# Shaping a nanobody interface against a Microcystis plasmid stabilization protein

The target was a Microcystis protein annotated as part of a plasmid stabilization system, or possibly one domain of that protein.

Target sequence: MSKIIFSPSARLDLKQVNSYLATKNPQAARNLKEKIQQACKKLAKFLNLGRRRDELIPSLRSFPVEDYLIFYFPLENGIEIARVVSGYRDLDTMFDLD

Starting nanobody sequence: QVQLQESGGGLVQAGGSLRLSCAASGHTSDIDIMGWFRQAPGKEREFVGAIRWRSGSTSYADSVKDRFTISRDNAKNTVYLEMNNLKPEDTAVYYCAADDNPFDFVEYPENYEYWGQGTQVTVSS

Folding the sequences together gives this model.
């Protein structure tokens, strides 16, 4: 059974995304949650489905869900979700890149 | 910050029953999911089951699904694990865990921030 685990930063990201959307449209928040969960299940099954993002962090991959990007690492037995962020954010500052 | 304390462990004969308690204290508004895990000597921590604080919905590992029941008492900030028809294979230290993650994937210990110290359950013969 493939693992699907969340880094501390990803857990914070998900809480912030949920809080932001729930104030605007609670149904949209529920819908996004479901889509993120289905995406995570798919990525755990097809580890290389996401776009390679080695320019940010070695072995990192990304996968879009609506206006958000799921960043994850393939593991031997699943995936680790590293971040879930808006696609409009400056990725260099988020990952502390120069 | 959340503190978790398990109680109710002990020695019981095969076929018997036991109820574990997990009392949560501190900033309990940070809890969305409570999970039970167990660890036998020399083995990895294994998922037993979980309950959502607000909805009360439960999930269980296949090995315990028809024998164990998780419930909660909101007034006491306490979750219970009712174990029936116990088998020697159920012998382990039982841990409760808690997290504020609203997403499923509750069977992985890595997804829980808060942990109790554990309570020993021993099922004889």
């Amino acid at each position: 059974m493939s693992k699907i685990i969340f880094s501390p930063s990803a857990r914070l990201d998900l809480k912030q995304v949920n809080s932001y959307l729930a104030t605007k449209n609670p149904q949209a928040a529920r819908n996004l949650k479901e889509k993120i969960q289905q995406a995570c299940k798919k990525l755990a099954k097809f580890l290389n489905l996401g776009r390679r993002r080695d320019e940010l962090i070695p072995s990192l991959r990304s996968f879009p869900v609506e206006d958000y990007l799921i960043f994850y690492f393939p593991l031997e037995n699943g995936i680790e979700i590293a971040r879930v962020v808006s696609g409009y954010r400056d990725l260099d500052t988020m990952f502390d890149l120069d | 910050q959340v503190q978790l304390q398990e109680s109710g462990g002990g020695l019981v004969q095969a076929g018997g029953s036991l109820r574990l308690s997990c009392a949560a204290s501190g900033h309990t508004s940070d809890i969305d999911i409570m999970g039970w895990f167990r660890q036998a000597p020399g083995k990895e921590r294994e998922f037993v089951g979980a309950i959502r604080w607000r909805s009360g919905s439960t999930s269980y590992a296949d090995s315990v699904k028809d024998r164990f029941t998780i419930s909660r008492d909101n007034a006491k900030n306490t979750v219970y694990l009712e174990m029936n028809n116990l088998k020697p294979e159920d012998t382990a230290v039982y841990y409760c865990a808690a997290d504020d993650n609203p997403f499923d994937f509750v069977e992985y210990p890595e997804n829980y921030e808060y942990w109790g110290q554990g309570t020993q359950v021993t099922v004889s013969s």

The site combined a target strand, K3 to F6, with helical surfaces spanning R11 to S19 and A29 to K41, where hydrophobic residues lay among basic and polar ones. Numbering is sequential along each chain, rather than by an antibody scheme.

The starting binder engaged this site through its CDR3 loop. Its D99, D100 and E110 formed salt bridges with target R11, K15 and K3, respectively. Binder F103, D104 and F105 gathered around target Q37, while binder Y108 and N111 lay along the strand. All structures and effects on binding described here came from computation, not experiment.

## Round 1: D100Y

The CDR3 mutation D100Y was predicted to stabilize the complex. Aspartate had formed a salt bridge with target K15; tyrosine still lay against that lysine and also reached target N18, adding packing and a hydrogen bond. Binder D30, in CDR1, took over the salt bridge, so the interface probably grew without sacrificing its charge pairing. This variant became the parent sequence.

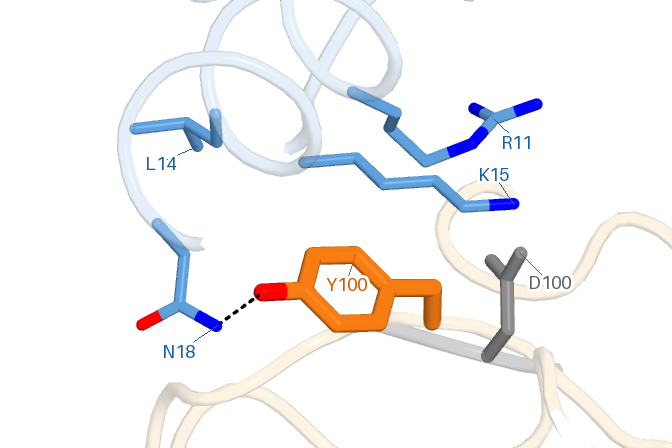
D100Y near target R11, L14, K15 and N18, with the old side chain gray, the new one orange and target residues blue. In every panel, a dashed line is a polar contact in that particular model; the description keeps to bonds found in a majority of the models.

## Round 2: E110R

E110R was predicted to destabilize the complex severely and was discarded. Reversing the charge exchanged a salt bridge with target K3 for one with target E80, and binder N111 lost its packing against target I5. Placing a positive charge near K3 may have cost more than the new pairing returned.

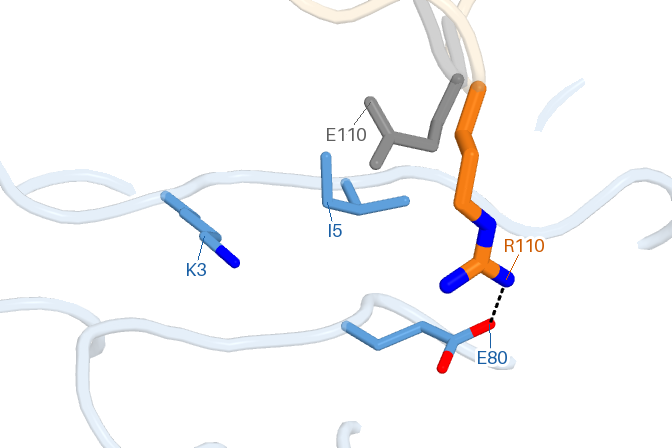
E110R beside target K3, I5 and E80.

## Round 3: D99E/Y100L/Y108E

Together, D99E/Y100L/Y108E were predicted to destabilize the complex greatly. Binder E99 only grazed target R11, where aspartate had made a salt bridge. L100 let go of target K15 and N18, and of the strand contacts at position 108, only that with target K3 survived. No single mutation could be blamed, and none was kept.

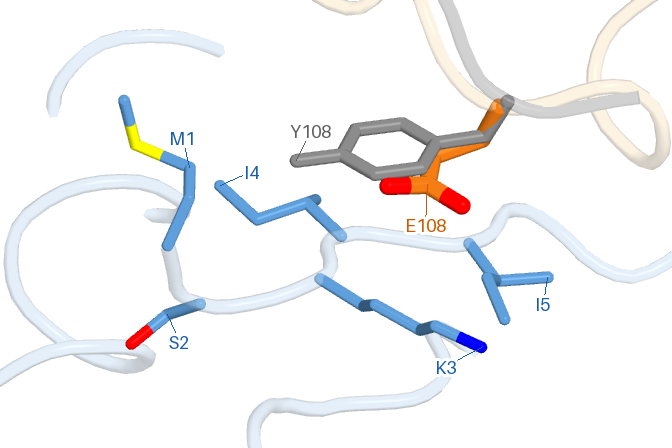
Y108E alongside target residues M1 to I5.

## Round 4: D104M

A large destabilization was predicted for D104M, so the parent sequence stood. Aspartate had rested against target Q37 and hydrogen-bonded to it through both backbone and side chain. With methionine, the binder could not be placed reliably. A short, polar side chain may suit this spot better than a long, hydrophobic one.

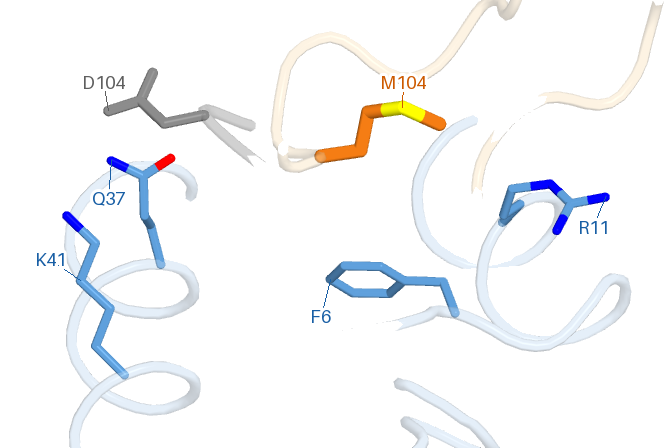
D104M overlaid on the earlier design's pose, with target F6, R11, Q37 and K41.

## Round 5: Y108F

Y108F was predicted to leave the stability of the complex essentially unchanged. Removing the hydroxyl eliminated a hydrogen bond to the backbone of target S2, but the ring still covered target K3 and I5 and now met I4. That hydrogen bond therefore seemed dispensable. The parent sequence retained tyrosine.

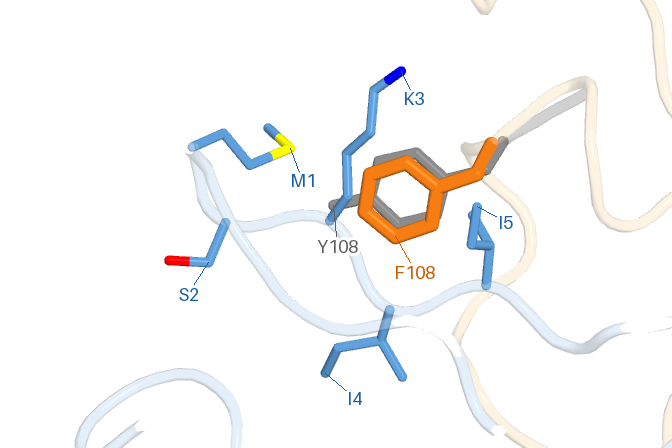
Y108F with target M1, S2, K3, I4 and I5.

## Round 6: F105D

F105D was predicted to destabilize the complex sharply and was dropped. Phenylalanine had bridged the target's strand, at I4 and F6, and its helix, at Q37, C40 and K41. No dependable binding geometry emerged for the variant, plausibly because a small, charged group could not fill this largely hydrophobic space.

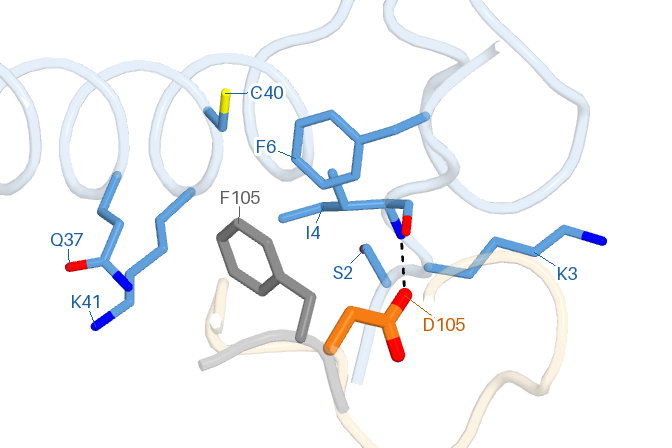
F105D among target I4, F6, Q37, C40 and K41.

## Round 7: Y108V

With Y108V, the complex was predicted to be far less stable. Valine lost tyrosine's contacts with target S2 and K3 and only brushed I4 and I5. Its short, branched side chain apparently lacked the reach to lie along the strand. The parent sequence was unchanged.

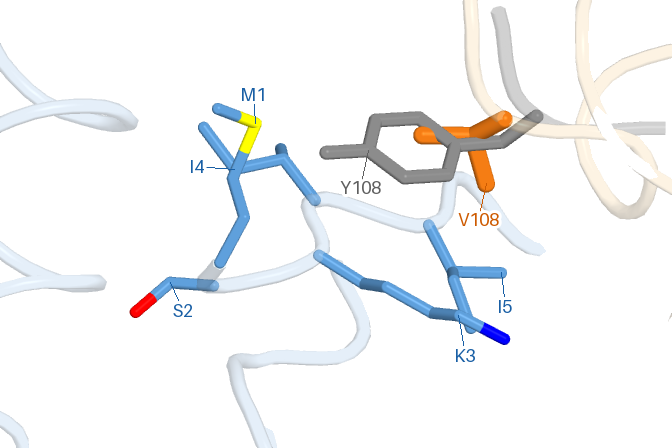
Y108V next to target residues M1 to I5.

## Round 8: F103Y/F105L/Y108E

The combination F103Y/F105L/Y108E was predicted to destabilize the complex strongly and was set aside. Binder F103 had nestled among target F6, L14, K33, I36 and Q37, F105 had spanned strand and helix, and Y108 had covered the strand. Altering all three left the binder's placement uncertain, so the contacts could not apportion the loss.

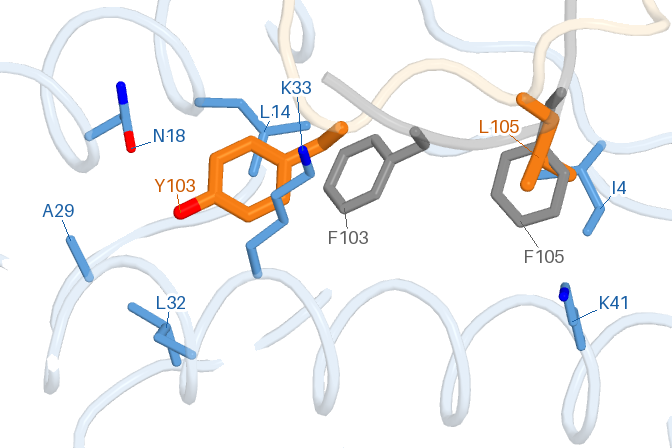
F103Y/F105L with target I4, L14, N18, A29, L32, K33 and K41.

## Round 9: F103L

F103L was predicted to stabilize the complex and entered the parent sequence. Leucine kept the contacts with target F6, L14, K33 and Q37, giving up only I36. Nearby, binder Y100 and N101 gained packing against target R11, and binder P102 against target L14. The smaller hydrophobic residue may have let the surrounding loop settle closer.

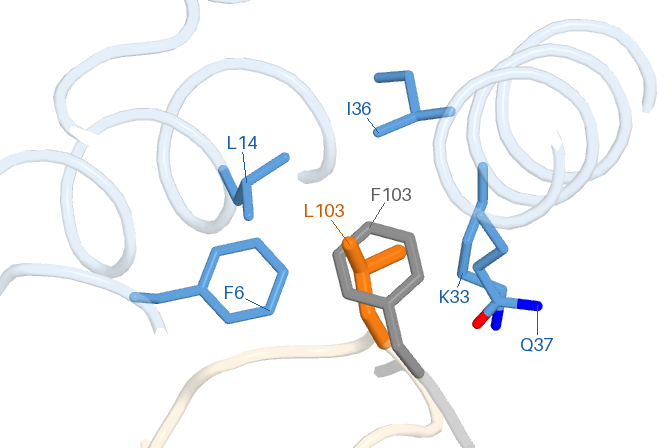
F103L amid target F6, L14, K33, I36 and Q37.

## Round 10: D104G

For D104G, the prediction was a less stable complex. Glycine lost both the packing and the backbone hydrogen bond with target Q37, and new contacts from binder D99 and L103 did not compensate. Aspartate, which was retained, may have helped hold the loop in shape.

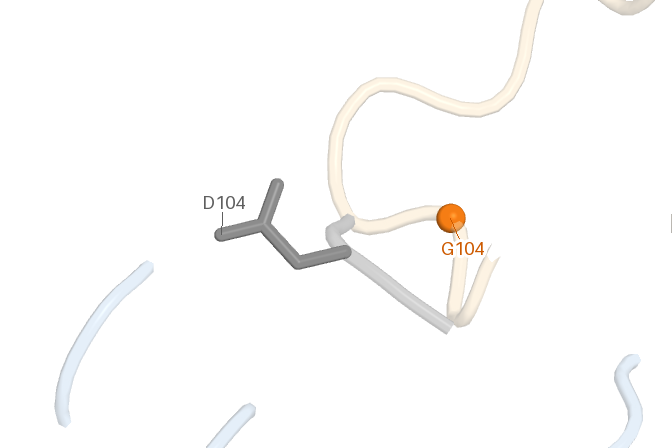
D104G, with the old binder overlaid on the new pose.

## Round 11: Y100D

The reversion Y100D was predicted to destabilize the complex, so tyrosine stayed. Aspartate recovered its salt bridge with target K15, but binder positions 100 and 101 stopped packing against target R11, as did binder D30 against K15. As in round 1, the ring's broader contact seemed worth more than a direct charge pair.

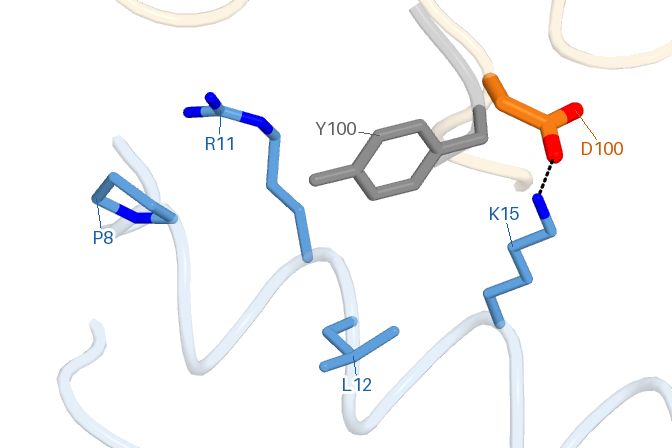
Y100D near target P8, R11, L12 and K15.

## Round 12: N101G/P102W/Y108E

N101G/P102W/Y108E was predicted to stabilize the complex, and all three mutations joined the parent sequence. Proline had touched target L14 and N18. Tryptophan also reached V17, L32, K33 and I36, hydrogen-bonding to N18 and, through its own backbone, to K33.

Meanwhile, binder G101 lost contact with target R11, and binder E108 kept target K3 and I5 but released S2 and I4. Filling the space between the helices was the likeliest source of the gain, although this round alone could not separate the mutations.

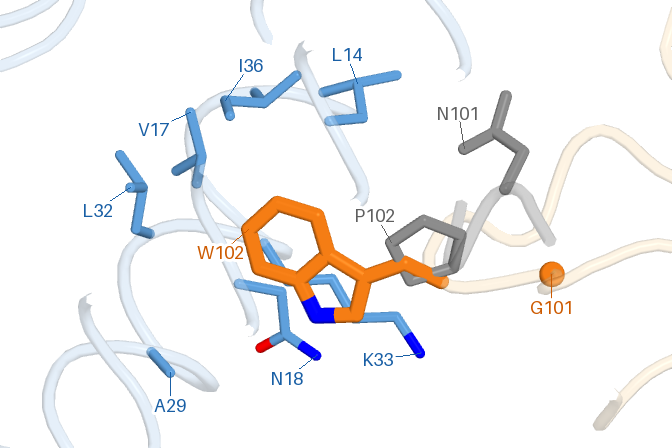
N101G/P102W with target L14, V17, N18, A29, L32, K33 and I36.

## Round 13: Y112L

Y112L, late in CDR3, was predicted to destabilize the complex and was not adopted. Tyrosine had only skimmed target R11, and leucine made no lasting contact. However, the salt bridge between binder D99 and R11 disappeared, suggesting that tyrosine supported the interface indirectly.

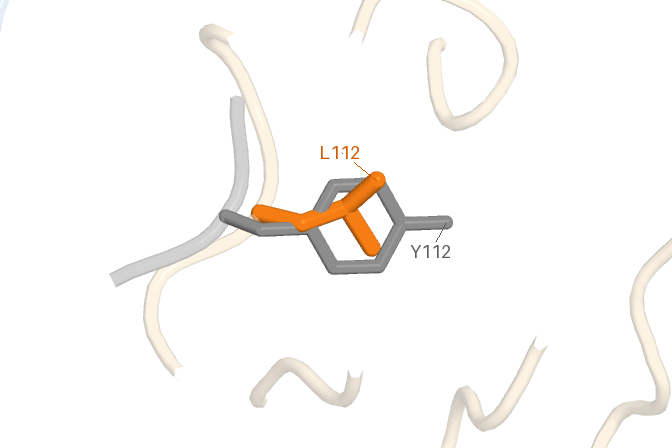
Y112L in the binder, with no target residue near enough to be drawn.

## Round 14: Y100R/D104E/E110F

Y100R/D104E/E110F was predicted to destabilize the complex drastically. In the parent sequence, which was kept, Y100 engaged target K15 and N18, while D104 and E110 formed salt bridges with target K33 and K3. The variant had no trustworthy bound arrangement. Its more positive charge may have suited this basic surface poorly, but the individual effects were unresolved.

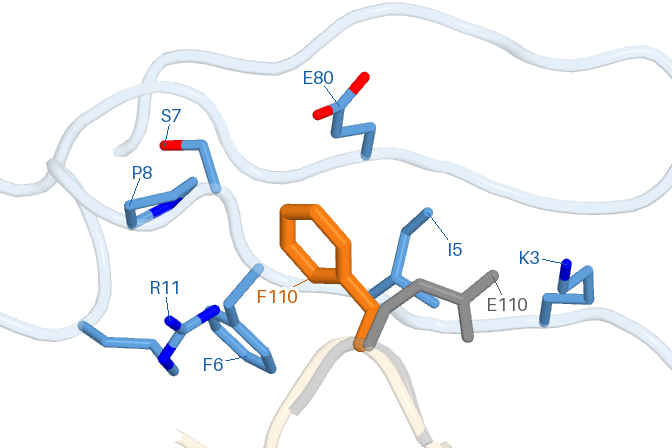
E110F overlaid on the earlier design's pose, with target residues including K3, I5, R11 and E80.

## Round 15: W102Y

Destabilization was predicted for W102Y, and tryptophan remained. Tyrosine still met target L14, N18 and K33, but lost V17, L32 and I36 along with the hydrogen bonds. A single ring seemed too small to fill the space between the helices.

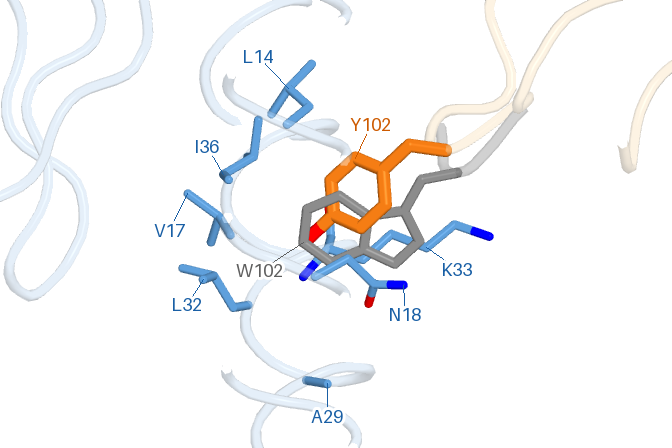
W102Y among target L14, V17, N18, A29, L32, K33 and I36.

## Round 16: W102P

The reversion W102P was predicted to destabilize the complex heavily and was rejected. Of tryptophan's contacts, proline preserved only target L14. Because binder G101 and E108 were unchanged, this comparison isolated tryptophan's importance in that background. Predicted stability fell as packing shrank from tryptophan to tyrosine to proline.

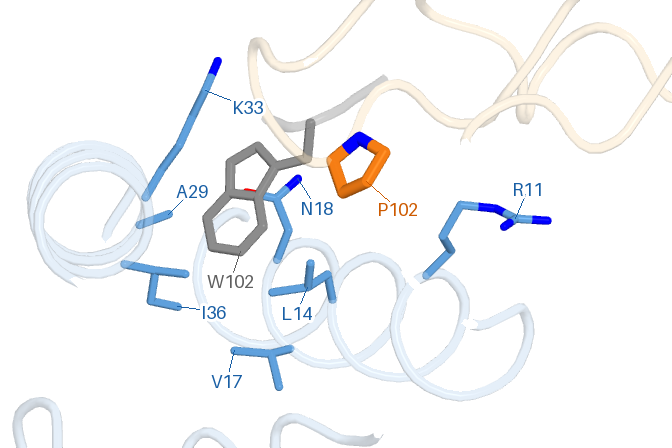
W102P with target R11, L14, V17, N18, A29, K33 and I36.

## Round 17: E110M

E110M was predicted to have little effect on stability, and the parent sequence kept glutamate. Methionine lost the salt bridge with target K3 but preserved the packing against I5 and the backbone hydrogen bond to R11. Arginine's penalty in round 2 therefore probably reflected its own charge or shape more than the missing salt bridge.

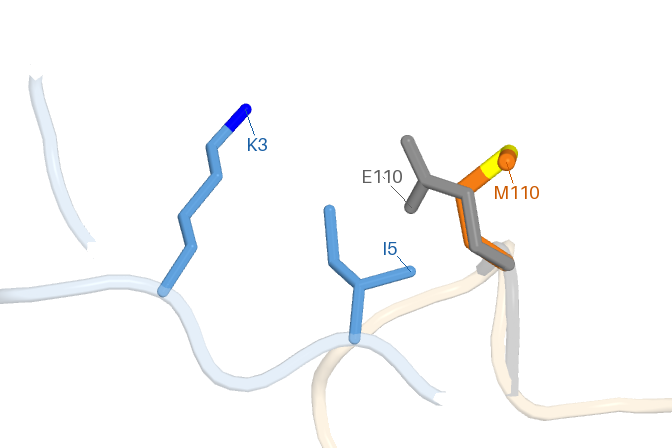
E110M beside target K3 and I5.

## Round 18: N111K

A much less stable complex was predicted for N111K, which was discarded. Asparagine had hydrogen-bonded to the backbone of target I4 and F6, and with lysine the binding geometry became uncertain. An amide can both donate and accept hydrogen bonds along a strand edge, a pattern the longer, charged lysine presumably could not reproduce.

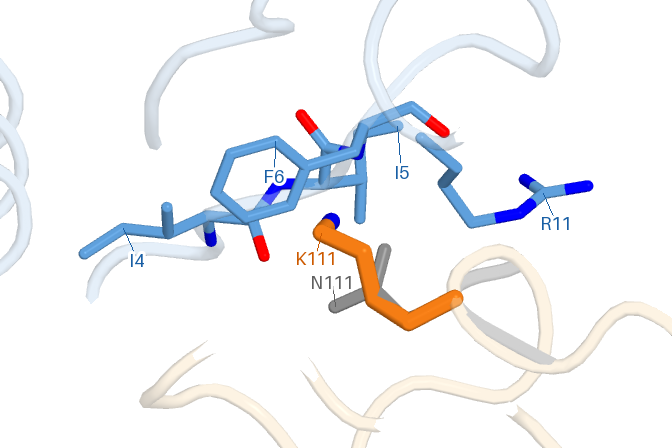
N111K overlaid on the earlier design's pose, with target I4, I5, F6 and R11.

## Round 19: F105L

F105L was predicted to destabilize the complex greatly, so phenylalanine stayed. Leucine held on to target I4 and F6 but no longer reached Q37, C40 or K41. Hydrophobicity alone seemed insufficient here: unlike position 103, this position apparently needed the ring's full span.

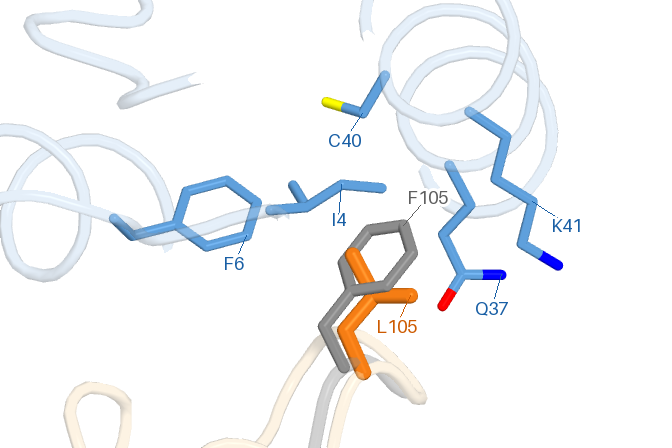
F105L among target I4, F6, Q37, C40 and K41.

## The final design

The best design arose in round 12 and carried D100Y/N101G/P102W/F103L/Y108E. Its complex was predicted to be far more stable than the starting one. The interface was modelled with confidence, although binder R52, in CDR2, lay near the like-charged target K33.

Final sequence: QVQLQESGGGLVQAGGSLRLSCAASGHTSDIDIMGWFRQAPGKEREFVGAIRWRSGSTSYADSVKDRFTISRDNAKNTVYLEMNNLKPEDTAVYYCAADYGWLDFVEEPENYEYWGQGTQVTVSS

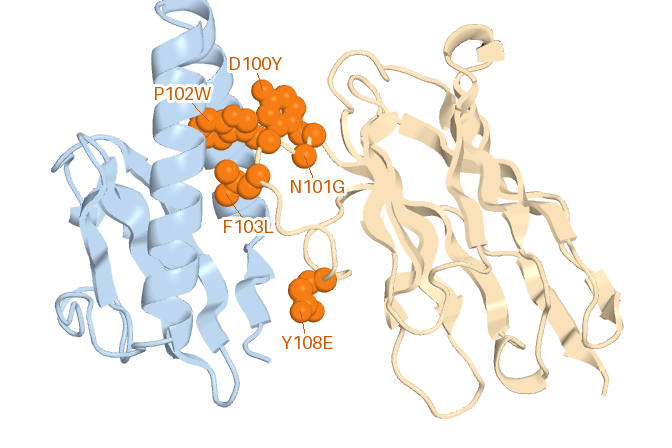
The final complex, with the target pale blue, the binder pale orange and side chains that differ from the start as orange spheres.

## What this target wants from a binder

The predictions favored a CDR3 with carefully sized hydrophobic residues: tryptophan at 102 between the helices, leucine at 103 beside it, and phenylalanine at 105 joining strand to helix. Around that core, they favored tyrosine at 100 against target K15 and N18, aspartate at 104 by target K33 and Q37, and asparagine at 111 along the strand backbone. Binder D30 and D99 paired with target K15 and R11, with binder Y112 apparently supporting the latter pair.

Binder positions 108 and 110 allowed more choice. Tyrosine and phenylalanine served about equally at 108, where glutamate was accepted only alongside other mutations, and either glutamate or methionine suited 110.

The predictions argued against smaller residues at 102 or 105, methionine or glycine at 104, valine at 108, and positive charges at 110 or 111.